Scientist: How does an antibody grip a surface where charged and polar side chains crowd around small nonpolar patches? That is the problem on this DUF4440 domain-containing protein from Betaproteobacteria.

The target sequence is: MDPTLTQQLSQQEALLHRPEIRNQPGRVSQLLHPAFEETGRSGQRYTREQVLEALRNESDAAEIVADGYAATELAPGVALLTYRSTQRDAQGLRSKHTLRSSIWLLTDGHWQLRYHQGTPAQDIW

The starting antibody Fv is: VH: EVQLQQSGAELVKPGASVKISCKASGYSLRFSDINWVKQSRGKSLEWIGYIALFNGYINYNQRFKGKATLTVDKSSSTAYIQLNSLTSEDSAVYYCARMDLTYGAGMDYWGQGTSVTVSS VL: DIVMTQTTSSLSASLGDRVTISCRASQDVRSFLNWYQQKPDGTVKLLLYYAKKLQSGVPSRFSGSGSGTDYSLTISNLEPEDIATYYCQQSKSESYTFGGGTKLEIK

This is the structural model for those sequences.
């Protein structure tokens, strides 16, 4: 039984939220397309190498809580994944409500994250 | 219920190779790492490496590169370790252990262990 | 490699005691540290992950503490089934390492 595209891509995206994966550059790099880049909530752009370095040095990261995943295959081997996220601090308080978009590319039989962008949400939940 | 069932004990001659199987059941392997761990008699646990099942990434302990080869057969949900050029120092119990990437960070389920004895 | 040191190789205690097993890393492991129990028959079980989080099905008398380079496993109200060897293991680096183990025996 093959999982749905949404199920597969949301699971791969969620791995990038977990501290134990984020701390493992070898695993993160396997999920990222060679030309990966992202734009953060601040509008700051980051290259693949900048993201890998930032994750390697990350400490005390707040928990990323995400839901509302929806995937659309825009063309053969090209998928848009959209979802929303928050951060939960040690006290359980949520902040940084974000609408997120990711482009995943099917490369050599594996989906890799080509682009990610977070936009501060106007409506919170 | 998650179970990891390993193949049986091996008695082999120096210089030979051995292949140990680890059959997984009771869960999806998609986002699991299968780790291999060596324990010589009376000694601590020594991590050999893992194979990440969602993308086939293999990470070896540098000390076991060339000694161990990790593979998986997704159709049978079975992971393998092949040990080459065996010497008496390779005599040990070999465990497989799962790490579920979507929940915890530990090796949460272990196989029963496979004893390998290298004798002349 | 990050060296994990359990300086106490063997520990003897009475039923009902509170025991603490120490684990020191050669460098900061940022709480990427797990604890395992190996029974005398060789059966291995995860007790705690991320230094302090209790694995499902593990009794609450097990707890973890520490940060940085120094970590501890505490067993309160020691029971007969706790006879085992206890190992710490770090997953901060991509080359996982275990401590030498602490064998717990009942007096």
């Amino acid at each position: 039984m093959d999982p749905t595209l949404t199920q597969q891509l949301s699971q791969q995206e969620a791995l990038l939220h977990r501290p134990e994966i984020r701390n493992q550059p070898g695993r993160v790099s396997q999920l990222l397309h060679p030309a990966f880049e992202e734009t953060g909530r601040s509008g700051q752009r980051y290259t693949r190498e900048q993201v890998l370095e930032a994750l390697r040095n990350e400490s005390d990261a707040a928990e990323i809580v995400a839901d509302g995943y929806a995937a659309t295959e825009l063309a053969p081997g090209v998928a848009l994944l959209t979802y929303r996220s928050t951060q939960r601090d040690a006290q359980g308080l949520r902040s940084k409500h974000t609408l997120r978009s990711s482009i995943w590319l099917l490369t050599d039989g594996h989906w890799q994250l080509r682009y990610h962008q977070g936009t501060p949400a106007q409506d919170i939940w | 219920e998650v179970q990891l069932q390993q193949s049986g004990a091996e008695l082999v001659k120096p210089g030979a190779s051995v292949k140990i199987s680890c059959k997984a059941s009771g869960y999806s392997l998609r986002f699991s790492d299968i780790n291999w761990v060596k324990q010589s008699r009376g000694k601590s646990l020594e991590w050999i490496g893992y194979i990440a099942l969602f993308n086939g990434y293999i990470n070896y302990n540098q000390r076991f590169k060339g000694k161990a080869t990790l593979t998986v057969d997704k159709s049978s949900s079975t992971a393998y370790i092949q040990l080459n050029s065996l010497t008496s120092e390779d005599s040990a119990v070999y465990y497989c252990a799962r790490m579920d990437l979507t929940y915890g960070a530990g090796m949460d389920y272990w196989g029963q262990g496979t004893s390998v004895t290298v004798s002349s | 490699d990050i060296v994990m040191t359990q300086t106490t190789s063997s520990l003897s205690a009475s039923l009902g005691d509170r025991v603490t097993i120490s684990c020191r890393a050669s460098q900061d492991v940022r709480s990427f540290l797990n604890w395992y129990q190996q029974k005398p028959d060789g059966t291995v079980k995860l007790l705690l992950y991320y230094a302090k989080k209790l694995q499902s099905g593990v009794p609450s008398r097990f707890s973890g503490s520490g940060s940085g380079t120094d970590y501890s496993l505490t067993i309160s109200n020691l029971e007969p089934e706790d006879i085992a060897t206890y190992y710490c293991q770090q997953s901060k680096s991509e080359s996982y390492t275990f401590g030498g183990g602490t064998k717990l025996e009942i007096k």

Colleague: It has to weigh nonpolar packing against the cost of taking polar groups out of water, on a site made mostly of helices and loops. Every structure and outcome here is computed, not measured. Numbering is sequential along each chain.

Scientist: What does light E94→L do, in CDR-L3?

Colleague: It is expected to hurt badly. Light E94 lies against target Q24 and P25 and hydrogen-bonds to the backbone of G26. With leucine, the model cannot place the antibody with confidence. Leucine's side chain cannot form that bond, which may be an important anchor. The starting design stays the baseline.

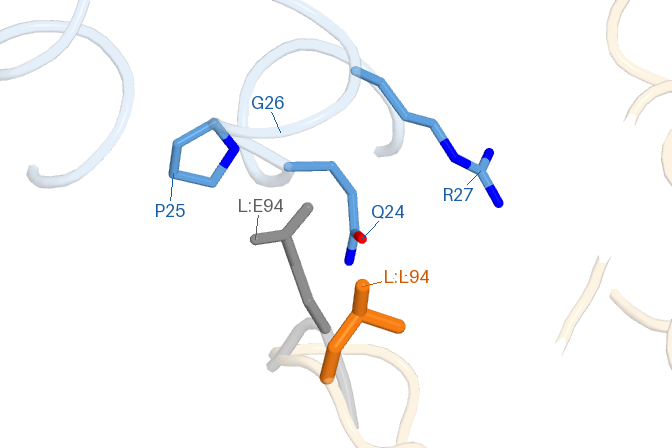
Light E94→L laid onto the earlier pose near target Q24, P25, G26 and R27, with the old side chain gray, the new one orange and the target's residues blue. Each close-up shows one of several predicted models, with close polar atoms joined by dashes; only those that persist from model to model count as bonds in the text.

Scientist: And light S91→H, in the same loop?

Colleague: That scores above the start and becomes the baseline. Serine and histidine both hydrogen-bond to target Q24 through their backbone, so the local contact is unchanged. Elsewhere, heavy R30 gains a hydrogen bond to target Q11. The larger ring might steady the loops, but the contacts give no clear explanation.

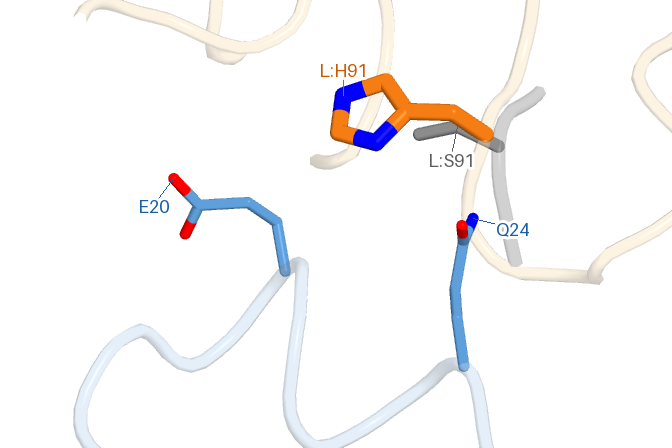
Light S91→H with target E20 and Q24.

Scientist: What about light Y50→N, in CDR-L2?

Colleague: It scores about level with the baseline, so tyrosine stays. Here the tyrosine has no consistent contact with the target, and asparagine only grazes target E20, while light S93 loses its backbone hydrogen bond to Q24. A neutral polar replacement seems tolerable in this design.

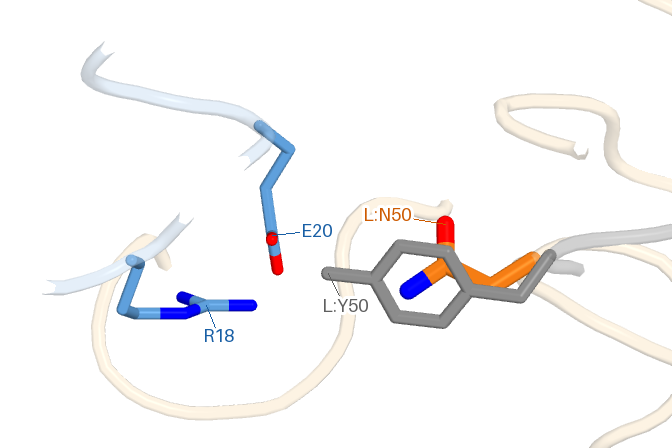
Light Y50→N with target R18 and E20.

Scientist: How does heavy T102→L fare, in CDR-H3?

Colleague: It is expected to enhance affinity, and joins light H91 in the baseline. Threonine only brushes target R18. Leucine rests against helical Q11 and L15 and hydrogen-bonds to R18 through its backbone. The longer nonpolar side chain probably covers a patch that threonine cannot reach. The gain comes even though heavy R30 loses its bond to target Q11 and heavy A105 leaves target E20.

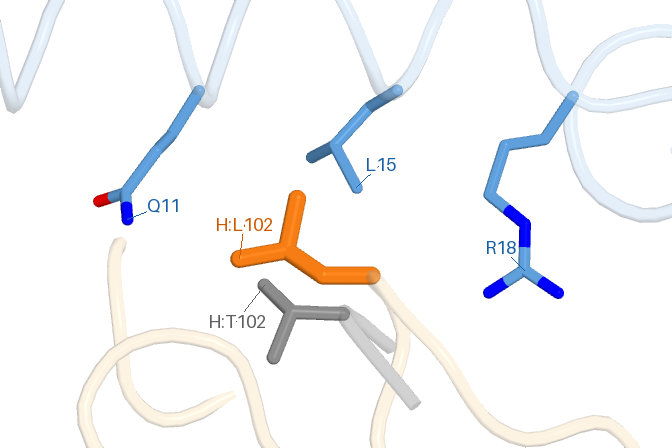
Heavy T102→L with target Q11, L15 and R18.

Scientist: What happens with light Y50→D?

Colleague: This variant is far less likely to bind, by the model, and is dropped. In the current baseline, light Y50 hydrogen-bonds to target E20. Aspartate instead puts a negative charge close to that glutamate. Heavy L101 and light H91 gain some packing, but heavy R30, F31 and F54 lose contact with target P3, Q11 and L15, respectively. Since the similarly sized asparagine is tolerated, albeit on the earlier baseline, repulsion is the likely cause.

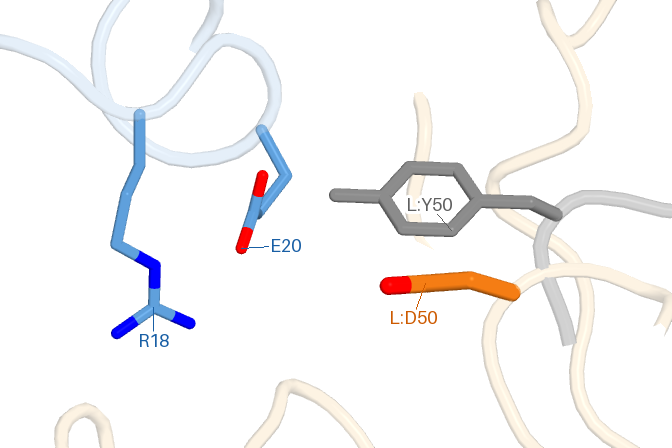
Light Y50→D with target R18 and E20.

Scientist: Next is heavy Y103→K, in CDR-H3.

Colleague: Predicted affinity is essentially unchanged, and so is the baseline. Tyrosine has only glancing contact with target R18. With lysine, the backbone here hydrogen-bonds to R18, while heavy G104 loses its own such bond. Heavy R30 also gains a bond to target Q8. It looks like a trade between neighbors, with no clear role for the lysine's charge.

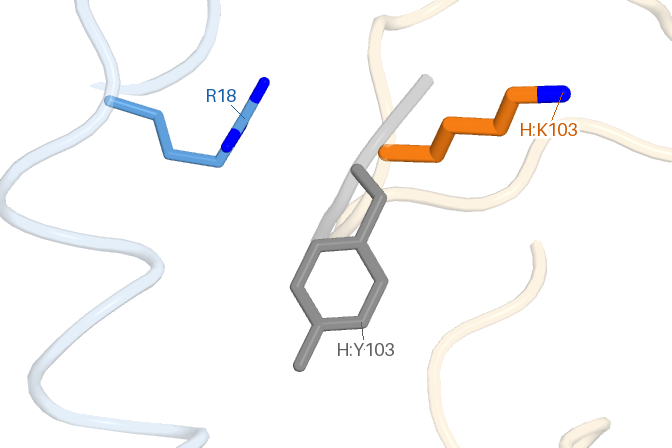
Heavy Y103→K with target R18.

Scientist: What does the model make of heavy A52→E, in CDR-H2?

Colleague: It is expected neither to help nor to hurt, so alanine remains. Alanine has no lasting contact, whereas glutamate forms a salt bridge with target R27. However, heavy F54 comes off target Q12 and heavy N55 off H110. R27 already pairs with heavy D33, so another acid may add too little to outweigh the lost packing and the cost of shedding water.

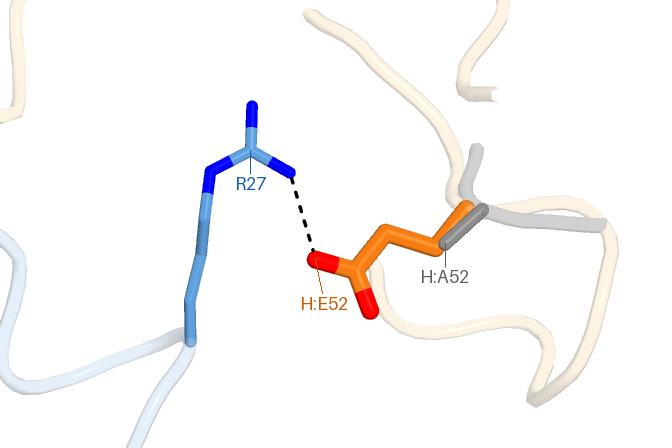
Heavy A52→E with target R27.

Scientist: And the step to heavy L102→F?

Colleague: It scores below the baseline, which keeps leucine. Phenylalanine still covers target Q11 and L15, adds packing on A14 and R18, and heavy L101 now meets L15. But the backbone hydrogen bonds to R18 from heavy positions 102 and 104 disappear. I infer that leucine is big enough to reach the helix, while the ring displaces the loop.

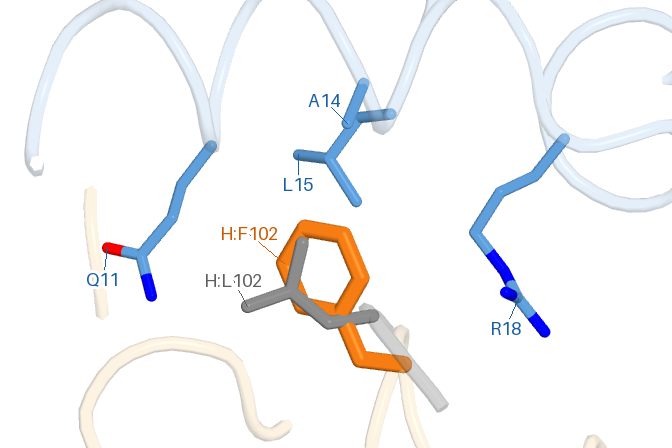
Heavy L102→F with target Q11, A14, L15 and R18.

Scientist: What about heavy G104→A, further along that loop?

Colleague: The mutation is expected to reduce affinity and is not kept. Alanine preserves glycine's backbone hydrogen bond to target R18. Light H91 gains a backbone bond to target N23, and heavy N55 loses contact with H110. Those changes hardly explain the result. The loop may need a backbone shape that glycine adopts more easily.

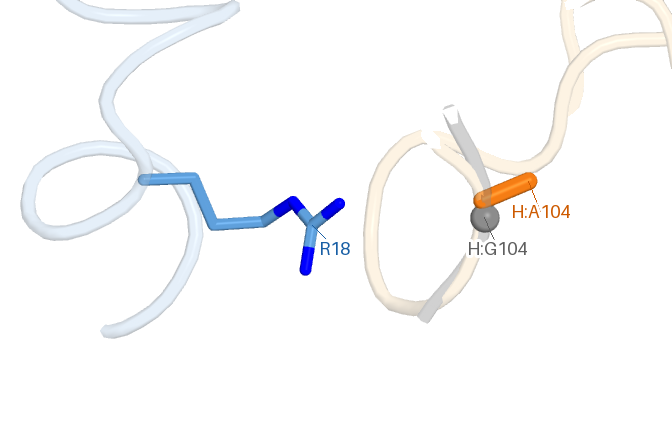
Heavy G104→A with target R18.

Scientist: How does heavy N55→Y turn out, in CDR-H2?

Colleague: By the model, it is less likely to bind, so asparagine stays. Both side chains lie against target H110, on a strand. Light R30 picks up target S59, but heavy R30 loses P3 and heavy F54 loses L15. The ring finds no new partner, and its bulk may nudge its neighbor off that nonpolar contact.

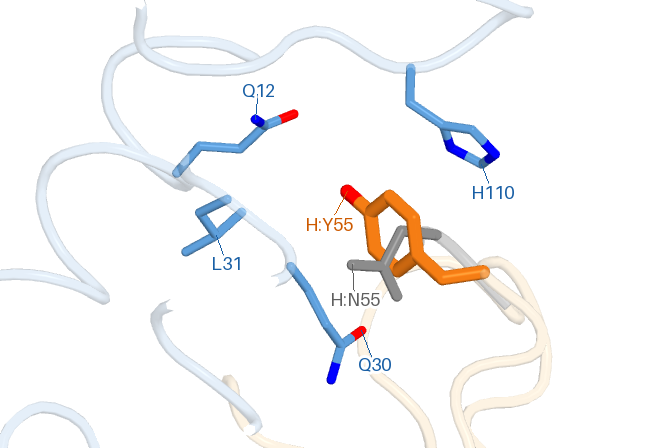
Heavy N55→Y with target Q12, Q30, L31 and H110.

Scientist: What follows from heavy Y103→W?

Colleague: It is expected to hurt, and the baseline holds. Like tyrosine, tryptophan only skims target R18. Light R30 gains contact with target S59, while heavy F54 loses Q12. Given that lysine is tolerated, an aromatic ring seems to offer little here, though the contacts leave the penalty largely unexplained.

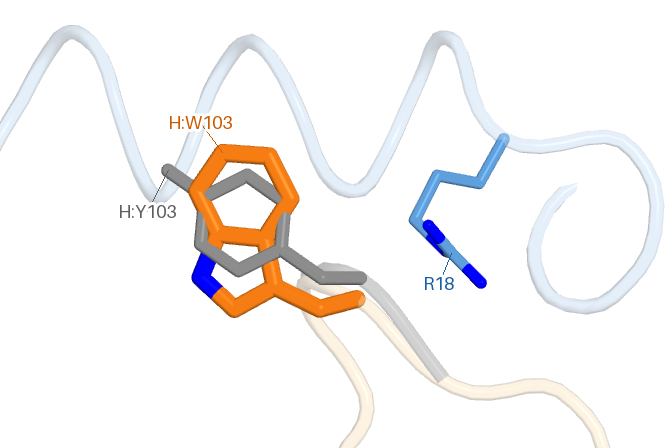
Heavy Y103→W with target R18.

Scientist: And heavy G104→F?

Colleague: This step scores below the baseline and is set aside. Phenylalanine presses against target R18, E20 and I21, but glycine's backbone bond to R18 is gone. So are the backbone bonds from heavy L101 to R18 and light K92 to N23, along with heavy F54's contact with Q12. With alanine also unfavorable, this position appears to suit a residue with no side chain.

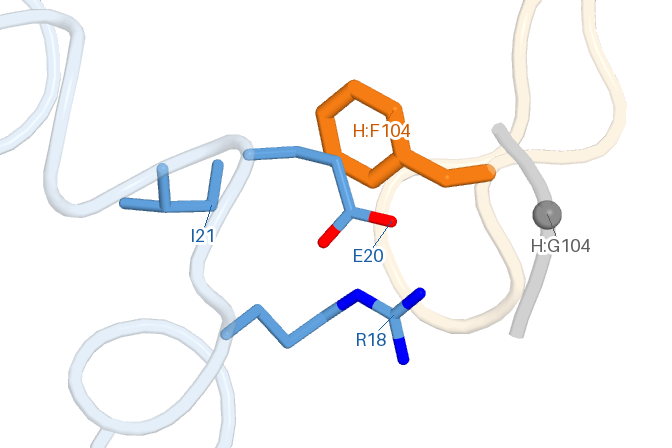
Heavy G104→F with target R18, E20 and I21.

Scientist: What does heavy R30→V do, in CDR-H1?

Colleague: The two designs score about the same, and arginine is retained. It rests on target P3, near the start of the chain, whereas valine makes no persistent contact. Light R30, meanwhile, gains target S59. The P3 contact is probably peripheral and dispensable.

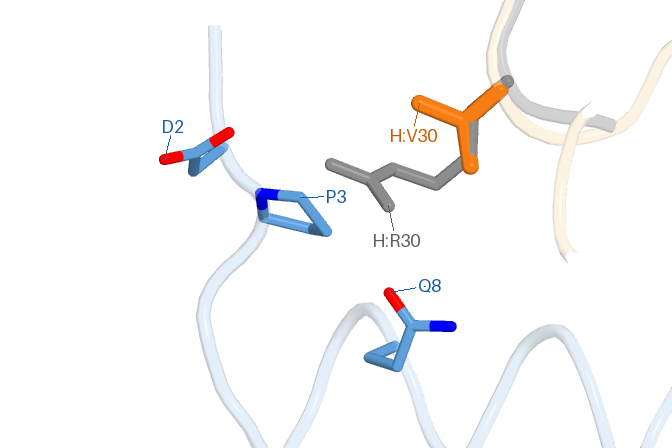
Heavy R30→V with target D2, P3 and Q8.

Scientist: And heavy Y50→D, in CDR-H2?

Colleague: It is expected to reduce affinity sharply, so the baseline stands. Heavy Y50 both hydrogen-bonds to target R27 and packs against it. Aspartate, despite its complementary charge, holds no stable contact, and the pose shifts. Heavy D33 and A52 now meet target Q30, and heavy F54 meets H110, while heavy F31 loses Q11 and L15 and heavy R30 loses P3. Tyrosine's reach and flat ring probably hold the arginine in a way a short acid cannot.

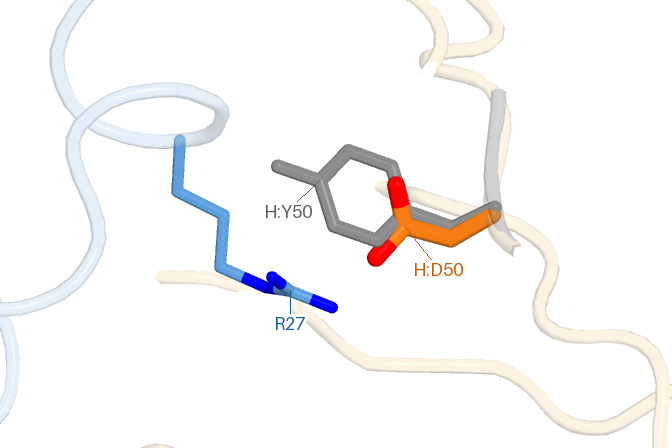
Heavy Y50→D near target R27, with the old binder laid onto the new pose.

Scientist: Which design is best overall?

Colleague: The one carrying light S91→H + heavy T102→L. It scores far above the start, and its predicted interface is confident.

Its sequence is: VH: EVQLQQSGAELVKPGASVKISCKASGYSLRFSDINWVKQSRGKSLEWIGYIALFNGYINYNQRFKGKATLTVDKSSSTAYIQLNSLTSEDSAVYYCARMDLLYGAGMDYWGQGTSVTVSS VL: DIVMTQTTSSLSASLGDRVTISCRASQDVRSFLNWYQQKPDGTVKLLLYYAKKLQSGVPSRFSGSGSGTDYSLTISNLEPEDIATYYCQQHKSESYTFGGGTKLEIK

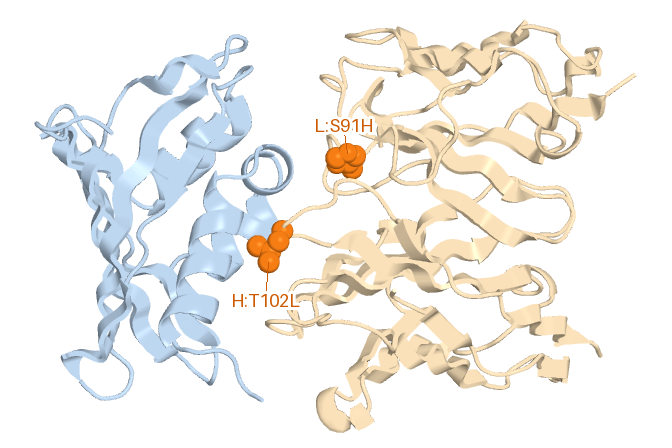
The whole final complex, with the target pale blue, the binder pale orange and the side chains that differ from the start as orange spheres.

Scientist: So what does this target want from a binder?

Colleague: The predictions favor nonpolar cover around target L15, supplied by heavy F31, F54 and L102, with leucine preferred over threonine or phenylalanine at 102. Target R18 takes backbone hydrogen bonds from heavy L101, L102 and G104, and glycine is preferred at 104. Target R27 is held by an acid, heavy D33, and by tyrosines, notably heavy Y50 and light Y96.

Along target N23 to G26, the model favors backbone bonds from light positions 91 to 93, histidine at 91, and the hydrogen-bonding glutamate at 94. Facing target E20, light position 50 suits a neutral polar side chain. Heavy position 30 looks tolerant.

The changes to avoid are an acid beside target E20, leucine at light 94, a short acid for heavy Y50, and extra bulk at heavy 55, 103 or 104. Added packing or a new salt bridge is not expected to pay when it costs contacts the binder already has.